Nanobody designs against an AMP-binding enzyme C-terminal domain-containing protein from Eubacteriales

Target sequence: MSIDSTEIHSEVRELEEIISLIQGVSDVVVISVHQSSGDSLLRAFVETEENNGLNAQSIINYCLRKSTRKCAPVSVTFGKIPRTPSGKVARQVLLEQFAVS

Starting nanobody, numbered sequentially along the chain: EVQLQASGGGLVQAGGSLRLSCAASRSISSFEDLGWYRQAPGKQRELVASIYDDGILIYPDSVKGRFAISRDNAENTVYLQMNSLKPEDTAVYYCNTEIDIEASFWGQGTQVTVSS

Computed backbone of the complex, before any changes:
Amino acid sequence: MSIDSTEIHSEVRELEEIISLIQGVSDVVVISVHQSSGDSLLRAFVETEENNGLNAQSIINYCLRKSTRKCAPVSVTFGKIPRTPSGKVARQVLLEQFAVS
Amino acid sequence: EVQLQASGGGLVQAGGSLRLSCAASRSISSFEDLGWYRQAPGKQRELVASIYDDGILIYPDSVKGRFAISRDNAENTVYLQMNSLKPEDTAVYYCNTEIDIEASFWGQGTQVTVSS
Repeated sequence: MSIDSTEIHSEVRELEEIISLIQGVSDVVVISVHQSSGDSLLRAFVETEENNGLNAQSIINYCLRKSTRKCAPVSVTFGKIPRTPSGKVARQVLLEQFAVS
Repeated sequence: EVQLQASGGGLVQAGGSLRLSCAASRSISSFEDLGWYRQAPGKQRELVASIYDDGILIYPDSVKGRFAISRDNAENTVYLQMNSLKPEDTAVYYCNTEIDIEASFWGQGTQVTVSS
């Protein structure tokens, strides 16, 4: 079974919407990371309000409950999301900032 | 069959507050999730707040910052505090669970009417 880019794009948007509804989340970005196996993995970067008590596993569990295809990010990393003045994610800064391997 | 009974609705002026209560036929600590839903005439039922047993709280943008869900295991009750009420919040409010495999039984709910 092959997965086309349209399905990955819709999964990314759905997960961003799901996570954005969680109390204490102020920003979220989900990216697709291509693996040498040919598969793609979804990773979430979440900016939170101070002292909210959120943890990565709870967010992953919630995504599994709510997503249409029962998908979730493989990781949730907390931190400030770098954006350009136009509001776009500064992807290279994000990847360097979180030491994505 | 699990029964969840909402109460505490009423008539309130715009800008006012109400607190709804939800009583369950079994311990509320046994639910993975509990939530408040509403249905206005001619519209589909929608989630307005949810609380999960691991601390996740969910609010749609339409109520975020105005509504707060909480639970009190000692009183076996889930609450919905509704502040800054608007006429568009007028609906019948229900409490239920999303994850529990019991049949969905919505009951009568509790009417909230917000006058302008």

All structures and outcomes were computed, and none was measured by experiment.

1. The first design changed binder Ile56 to Ser and Tyr59 to Trp, both in CDR2. Ile56 had rested against target Ile22, Ser58 and Tyr62, while Tyr59 touched target Gln23 and made a backbone hydrogen bond with Leu21. In predicted binding, the result was inferior to the starting nanobody. No reliable binding arrangement emerged, perhaps because serine gave up nonpolar contact, though tryptophan may have contributed.

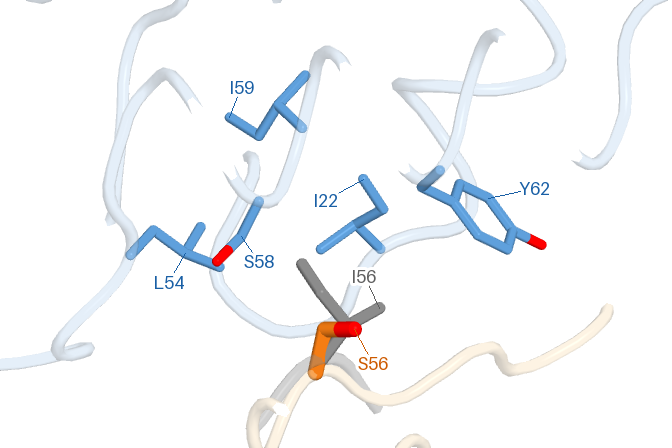
Binder Ile56 to Ser, overlaid on the earlier pose, with the old side chain gray, the new one orange, and target residues including Ile22, Ser58 and Tyr62 blue. In every panel, a dashed line is a polar contact in that particular model; the text goes by what most predictions agree on, which may be fewer bonds.

2. This design changed binder Tyr52 to Phe, Asp54 to Gln, Ile56 to Val and Tyr59 to Asp. On the target, Tyr52 had touched Tyr62 and Arg65, Asp54 had hydrogen-bonded to Ser58, and the other two had made the contacts above. Computed affinity fell below that of the start. The model could not place the binder with confidence, and no single replacement could be blamed.

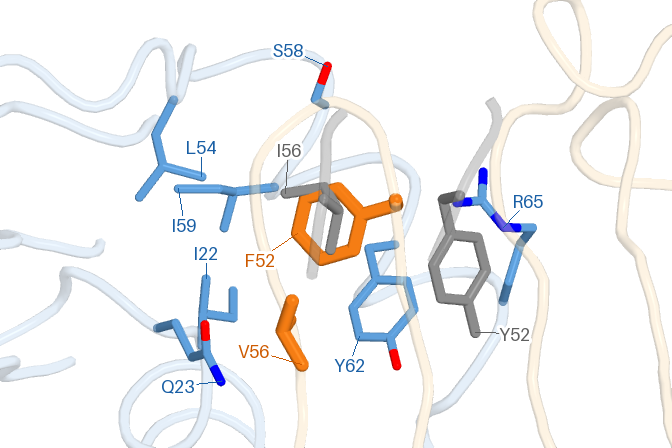
Binder Tyr52 to Phe and Ile56 to Val, near target Ile22, Tyr62 and Arg65.

3. Binder Ile56 went to Leu and Ile58 to Asn. Both isoleucines had lain against target Ile22 and Tyr62, with Ile58 also reaching Leu21. According to the model, the pair likely diminished binding. The complex was uncertain, plausibly because polar asparagine suited this hydrophobic patch poorly.

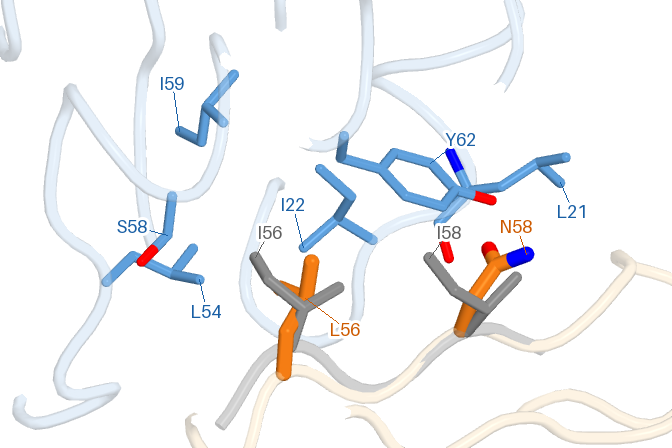
Binder Ile56 to Leu and Ile58 to Asn, overlaid on the earlier pose, near target Leu21, Ile22 and Tyr62.

4. The replacements were binder Leu57 to Arg and Ile58 to Trp. Leu57 had touched target Gln23 and hydrogen-bonded to its backbone, beside the patch covered by binder Ile58. This design was predicted to bind less well than the start. It had no dependable pose, and tryptophan may have been too bulky for the patch.

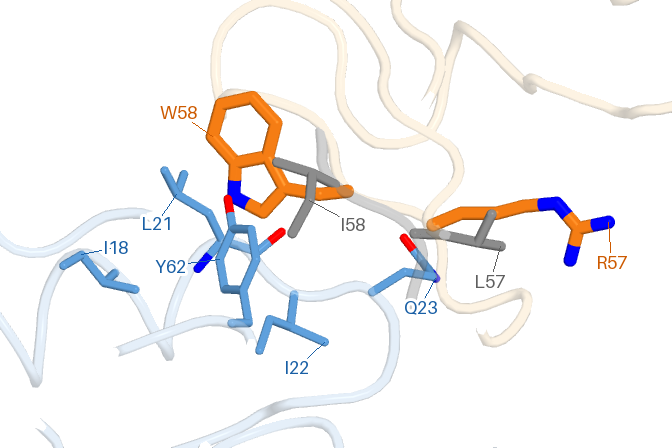
Binder Leu57 to Arg and Ile58 to Trp, overlaid on the earlier pose, near target Leu21, Gln23 and Tyr62.

5. This design changed binder Asp54 to Phe, Ile58 to Asn, Tyr59 to Phe and Ile99 to Tyr. The first three had contacted target Ser58, Tyr62 and Leu21 through Gln23, while Ile99 in CDR3 leaned on target Arg65. Relative to the start, the set lowered modelled affinity. No convincing complex formed, possibly reflecting a lost hydrogen bond at binder position 54 and lost nonpolar surface at 58.

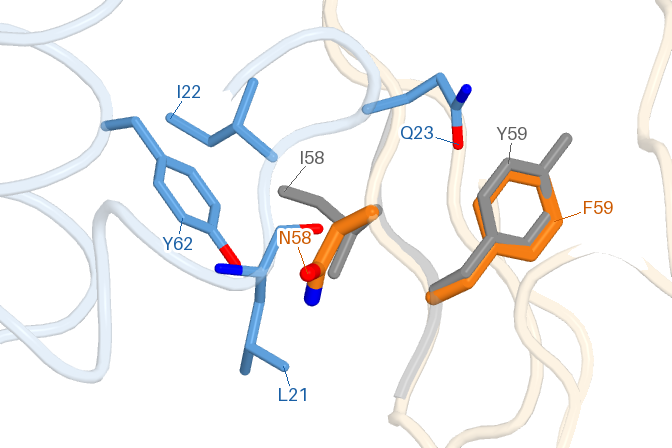
Binder Ile58 to Asn and Tyr59 to Phe, overlaid on the earlier pose, near target Leu21, Gln23 and Tyr62.

6. Binder Asp53, which had no lasting contact with the target, was changed to Arg. The model indicated that this likely weakened binding, so the starting nanobody remained the best design so far. The binder's placement became uncertain, which the contacts did not explain.

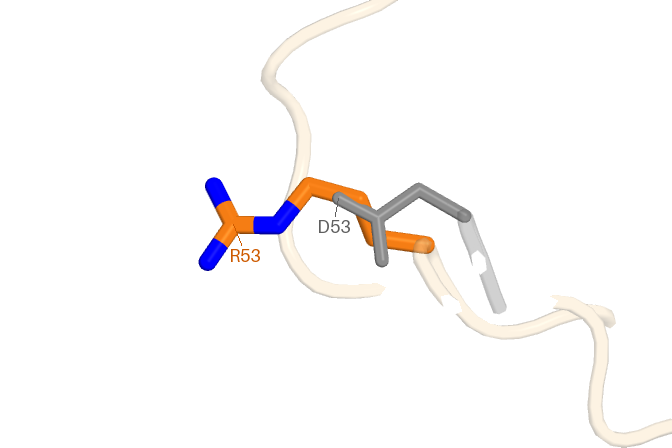
Binder Asp53 to Arg, with no target residue close enough to draw.

7. Binder Ile56 went to Leu and Ile101 to Lys. Ile56 had touched target Ile22, Ser58 and Tyr62, whereas Ile101 in CDR3 had no regular partner. In predicted binding the design was superior to the start, and both replacements were carried forward. Leu56 kept the same partners, and Lys101 made no consistent contact. Leucine's different branching may have fitted better, but its effect could not be separated from lysine's.

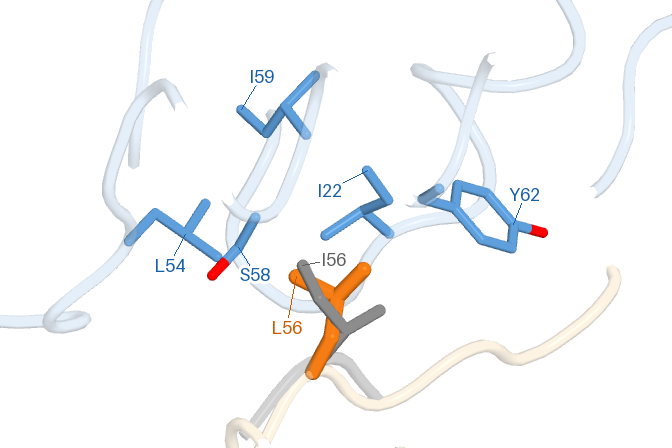
Binder Ile56 to Leu, near target Ile22, Ser58 and Tyr62.

8. Binder Asp53 to Arg was tried on the new background, where Asp53 grazed target Arg65. Computed affinity stayed near that of the best design so far, and the replacement was not kept. Arg53 found no stable partner. Binder Asp33 gained a salt bridge to target Lys66, binder Glu98 switched its bridge from Lys66 to Arg65, and binder Ile99 left Arg65. These shifts may have cancelled out.

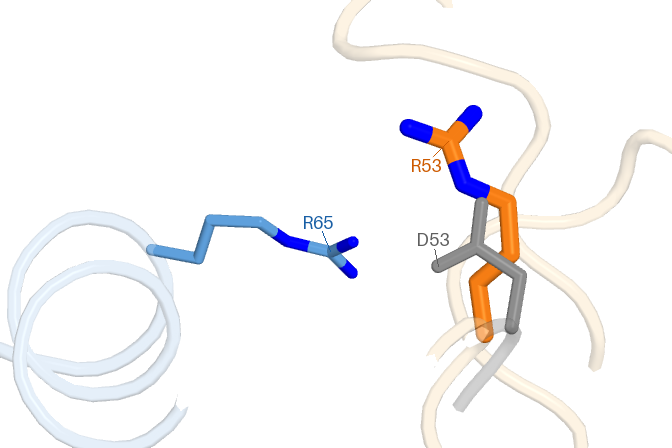
Binder Asp53 to Arg, near target Arg65.

9. This design changed binder Tyr52 to Asp and Ile99 to Tyr. Both had touched target Arg65, and Tyr52 also met target Tyr62. By the model's account, binding was likely about unchanged, and neither was kept. Asp52 still touched Tyr62 and formed a salt bridge with Arg65, while binder Asp33 paired with target Arg65 and Lys66. Tyr99 had no persistent contact, a loss that may have offset the new charge pairs.

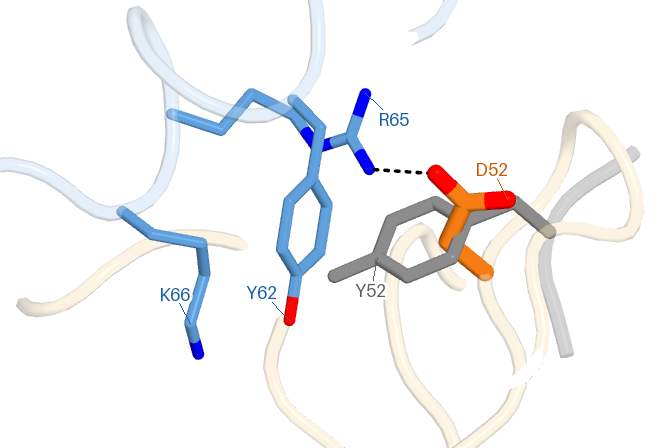
Binder Tyr52 to Asp, near target Tyr62, Arg65 and Lys66.

10. Binder Ile99, which rested on target Arg65, was changed to Val. Predicted binding was on par with the best design so far, and Ile99 stayed. Valine kept the contact, suggesting that isoleucine's extra carbon added little.

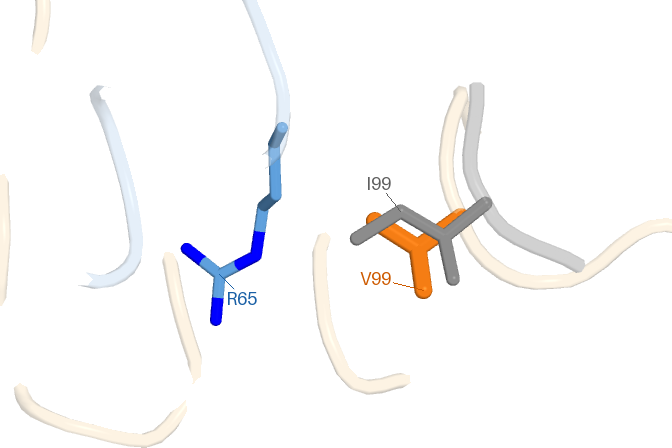
Binder Ile99 to Val, near target Arg65.

11. Binder Tyr52, which lay against target Tyr62 and Arg65, was changed to Thr. Against the best design so far, this raised computed affinity greatly and was carried forward. Thr52 touched only Tyr62, and binder Asp33 in CDR1 gained a salt bridge to Arg65. Removing the large ring probably let these charges meet. The bridge had also appeared in design 9 without a gain, so threonine may have suited Tyr62 better than aspartate did, or Tyr99 may have masked a benefit there.

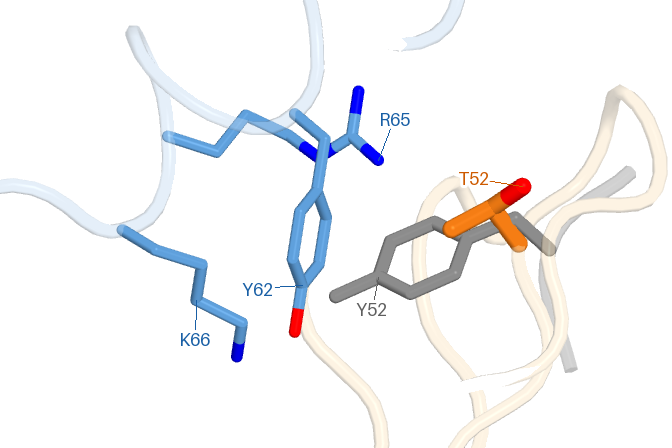
Binder Tyr52 to Thr, near target Tyr62, Arg65 and Lys66.

12. Binder Glu102, a CDR3 residue without a regular target partner, was changed to Asp. The model suggested little effect on binding, and the replacement was not adopted. Asp102 only brushed target Lys70, presumably too lightly to matter.

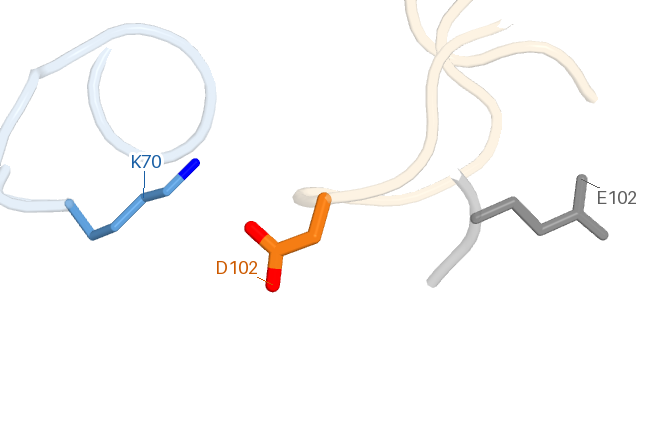
Binder Glu102 to Asp near target Lys70, with the old binder overlaid on the new pose.

13. This design changed binder Ser29 to Ala, Asp53 to Arg, Glu102 to Asp and Ala103 to Arg. None of these had consistently touched the target. In predicted binding it surpassed the best design so far, and all four were carried forward. The new residues made no lasting contacts either, but binder Glu32 gained a salt bridge to target Arg65. The benefit may have come indirectly through loop positioning, with no one replacement identifiable as the cause.

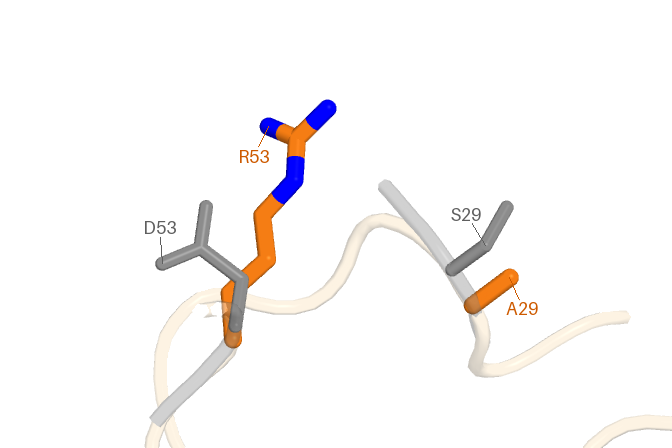
Binder Ser29 to Ala and Asp53 to Arg, with no target residue close enough to draw.

14. Binder Ile58, which covered target Leu21, Ile22 and Tyr62, was changed to Leu. Modelled affinity held at about the level of the best design so far, and Ile58 stayed. Leucine reached the same residues, probably because it matched isoleucine in size and hydrophobicity.

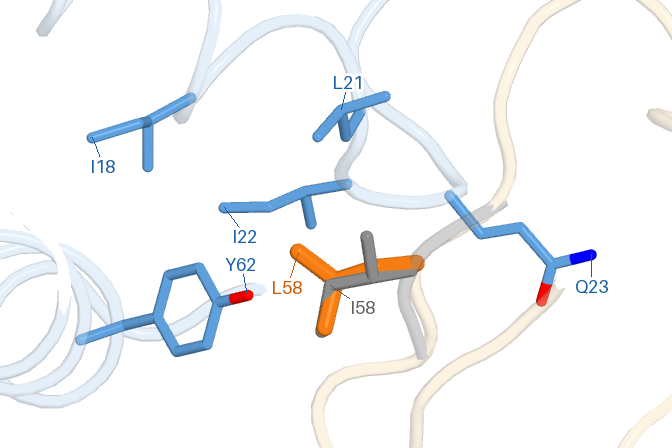
Binder Ile58 to Leu, near target Leu21, Ile22 and Tyr62.

15. Binder Ile58 went to Lys and Tyr59 to Phe. Together they had contacted target Leu21, Ile22, Gln23 and Tyr62. According to the model, the pair likely diminished binding sharply, and it was dropped. No trustworthy pose remained. Burying a charge in the hydrophobic patch seemed the likelier cause, since phenylalanine could in principle keep tyrosine's backbone hydrogen bond.

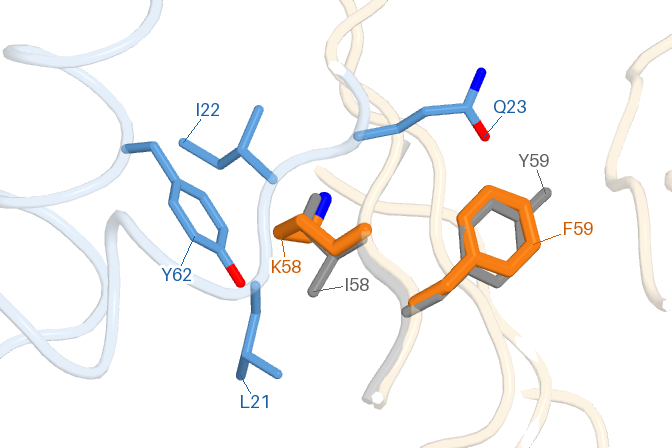
Binder Ile58 to Lys and Tyr59 to Phe, near target Leu21, Ile22, Gln23 and Tyr62.

16. The replacements were binder Glu32 to Asp, Asp54 to Glu, Leu57 to Val and Ile58 to His. The old residues had engaged target Arg65, Ser58, Gln23 and the hydrophobic patch, respectively. Predicted binding was far inferior to the best design so far, and none was kept. The binder could not be placed reliably. Altered reach in the acidic side chains, or a polar ring in the patch, could have been responsible.

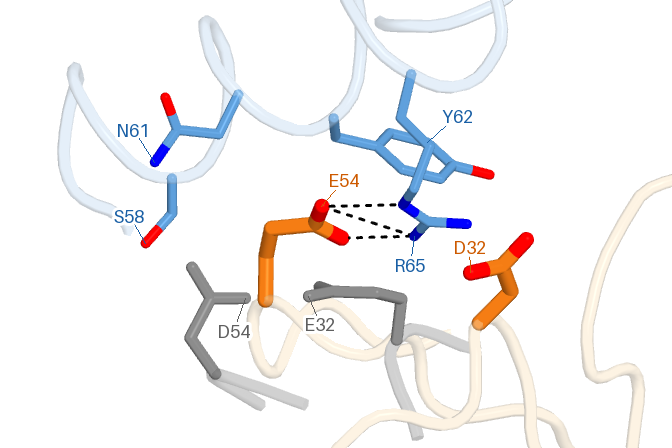
Binder Glu32 to Asp and Asp54 to Glu, near target Ser58, Tyr62 and Arg65.

17. Binder Ile58, still against target Leu21, Ile22 and Tyr62, was changed to Met. This lowered computed affinity relative to the best design so far and was discarded. Met58 kept those partners, but binder Leu56 lost contact with target Tyr62. The longer, more flexible side chain may have disturbed its neighbour's fit.

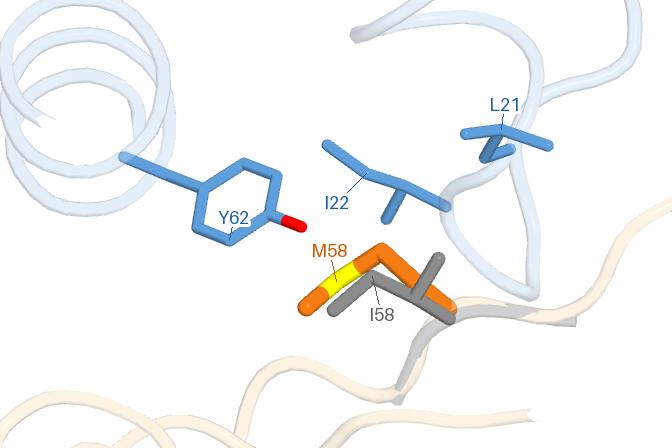
Binder Ile58 to Met, near target Leu21, Ile22 and Tyr62.

18. This design changed binder Leu56 to Phe, Leu57 to His, Tyr59 to Trp and Glu98 to Trp. The first three had lined target Leu21 through Gln23, Ser58 and Tyr62, while Glu98 formed a salt bridge with target Lys66. The model pointed to much weaker binding, and the set was dropped. The complex was poorly defined, possibly through crowding by the rings and loss of the charge pair.

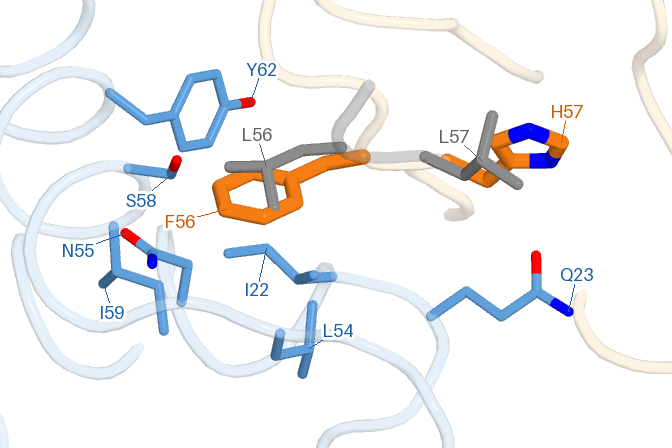
Binder Leu56 to Phe and Leu57 to His, near target Ile22, Gln23, Ser58 and Tyr62.

19. Binder Asp33 went to Trp, Leu56 to Trp, Glu98 to Asp and Lys101 to Trp. The two acids had paired with target Arg65 and Lys66, Leu56 had touched target Ile22, Ser58 and Tyr62, and Lys101 had come to rest on target Lys70. Expected binding was far below that of the best design so far, which was retained. No credible arrangement emerged, and both added bulk and disrupted salt bridges were plausible causes.

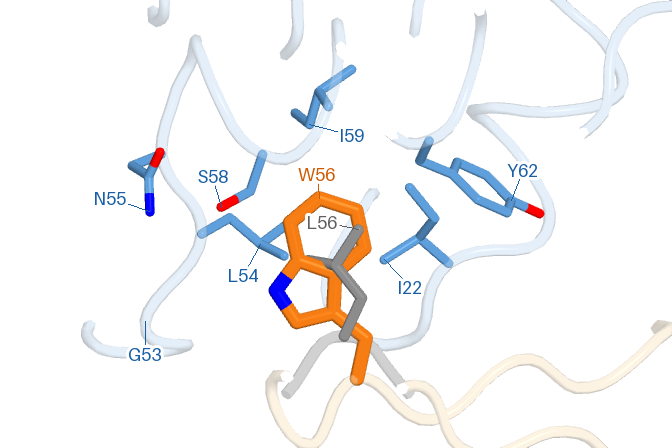
Binder Leu56 to Trp, near target Ile22, Ser58 and Tyr62.

Design 13 was the best overall, with a confidently modelled interface and far better predicted binding than the start. It carried Ser29 to Ala, Tyr52 to Thr, Asp53 to Arg, Ile56 to Leu, Ile101 to Lys, Glu102 to Asp and Ala103 to Arg.

Final sequence: EVQLQASGGGLVQAGGSLRLSCAASRSIASFEDLGWYRQAPGKQRELVASITRDGLLIYPDSVKGRFAISRDNAENTVYLQMNSLKPEDTAVYYCNTEIDKDRSFWGQGTQVTVSS

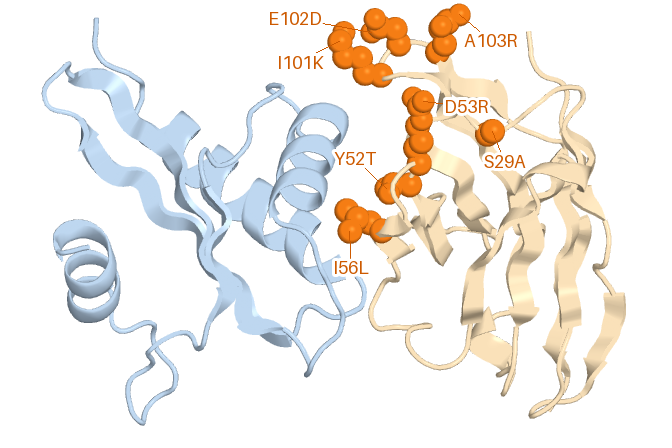
The final complex, with the target pale blue, the binder pale orange and side chains that differ from the start as orange spheres.

Against this target, the predictions favored medium-sized aliphatic side chains on the patch formed by Leu21, Ile22 and Tyr62: Leu at binder position 56, and Ile or Leu at 58. Beside them, binder residues 57 and 59 made backbone hydrogen bonds with target Gln23 and Leu21, and binder Asp54 hydrogen-bonded to target Ser58. Along the target helix bearing Tyr62, Arg65 and Lys66, the predictions favored a compact Thr at binder position 52, with acidic residues at 32 and 33 for Arg65 and at 98 for Lys66. Binder Lys101 added contact with target Lys70, and binder position 99 accepted Ile or Val.

The predictions disfavored Met at binder position 58. They also went against polar, charged or aromatic residues there, smaller or aromatic residues at 56, and replacements of the contacting acids or of Leu57 and Tyr59, although these were tried only in combinations and their individual costs remained uncertain.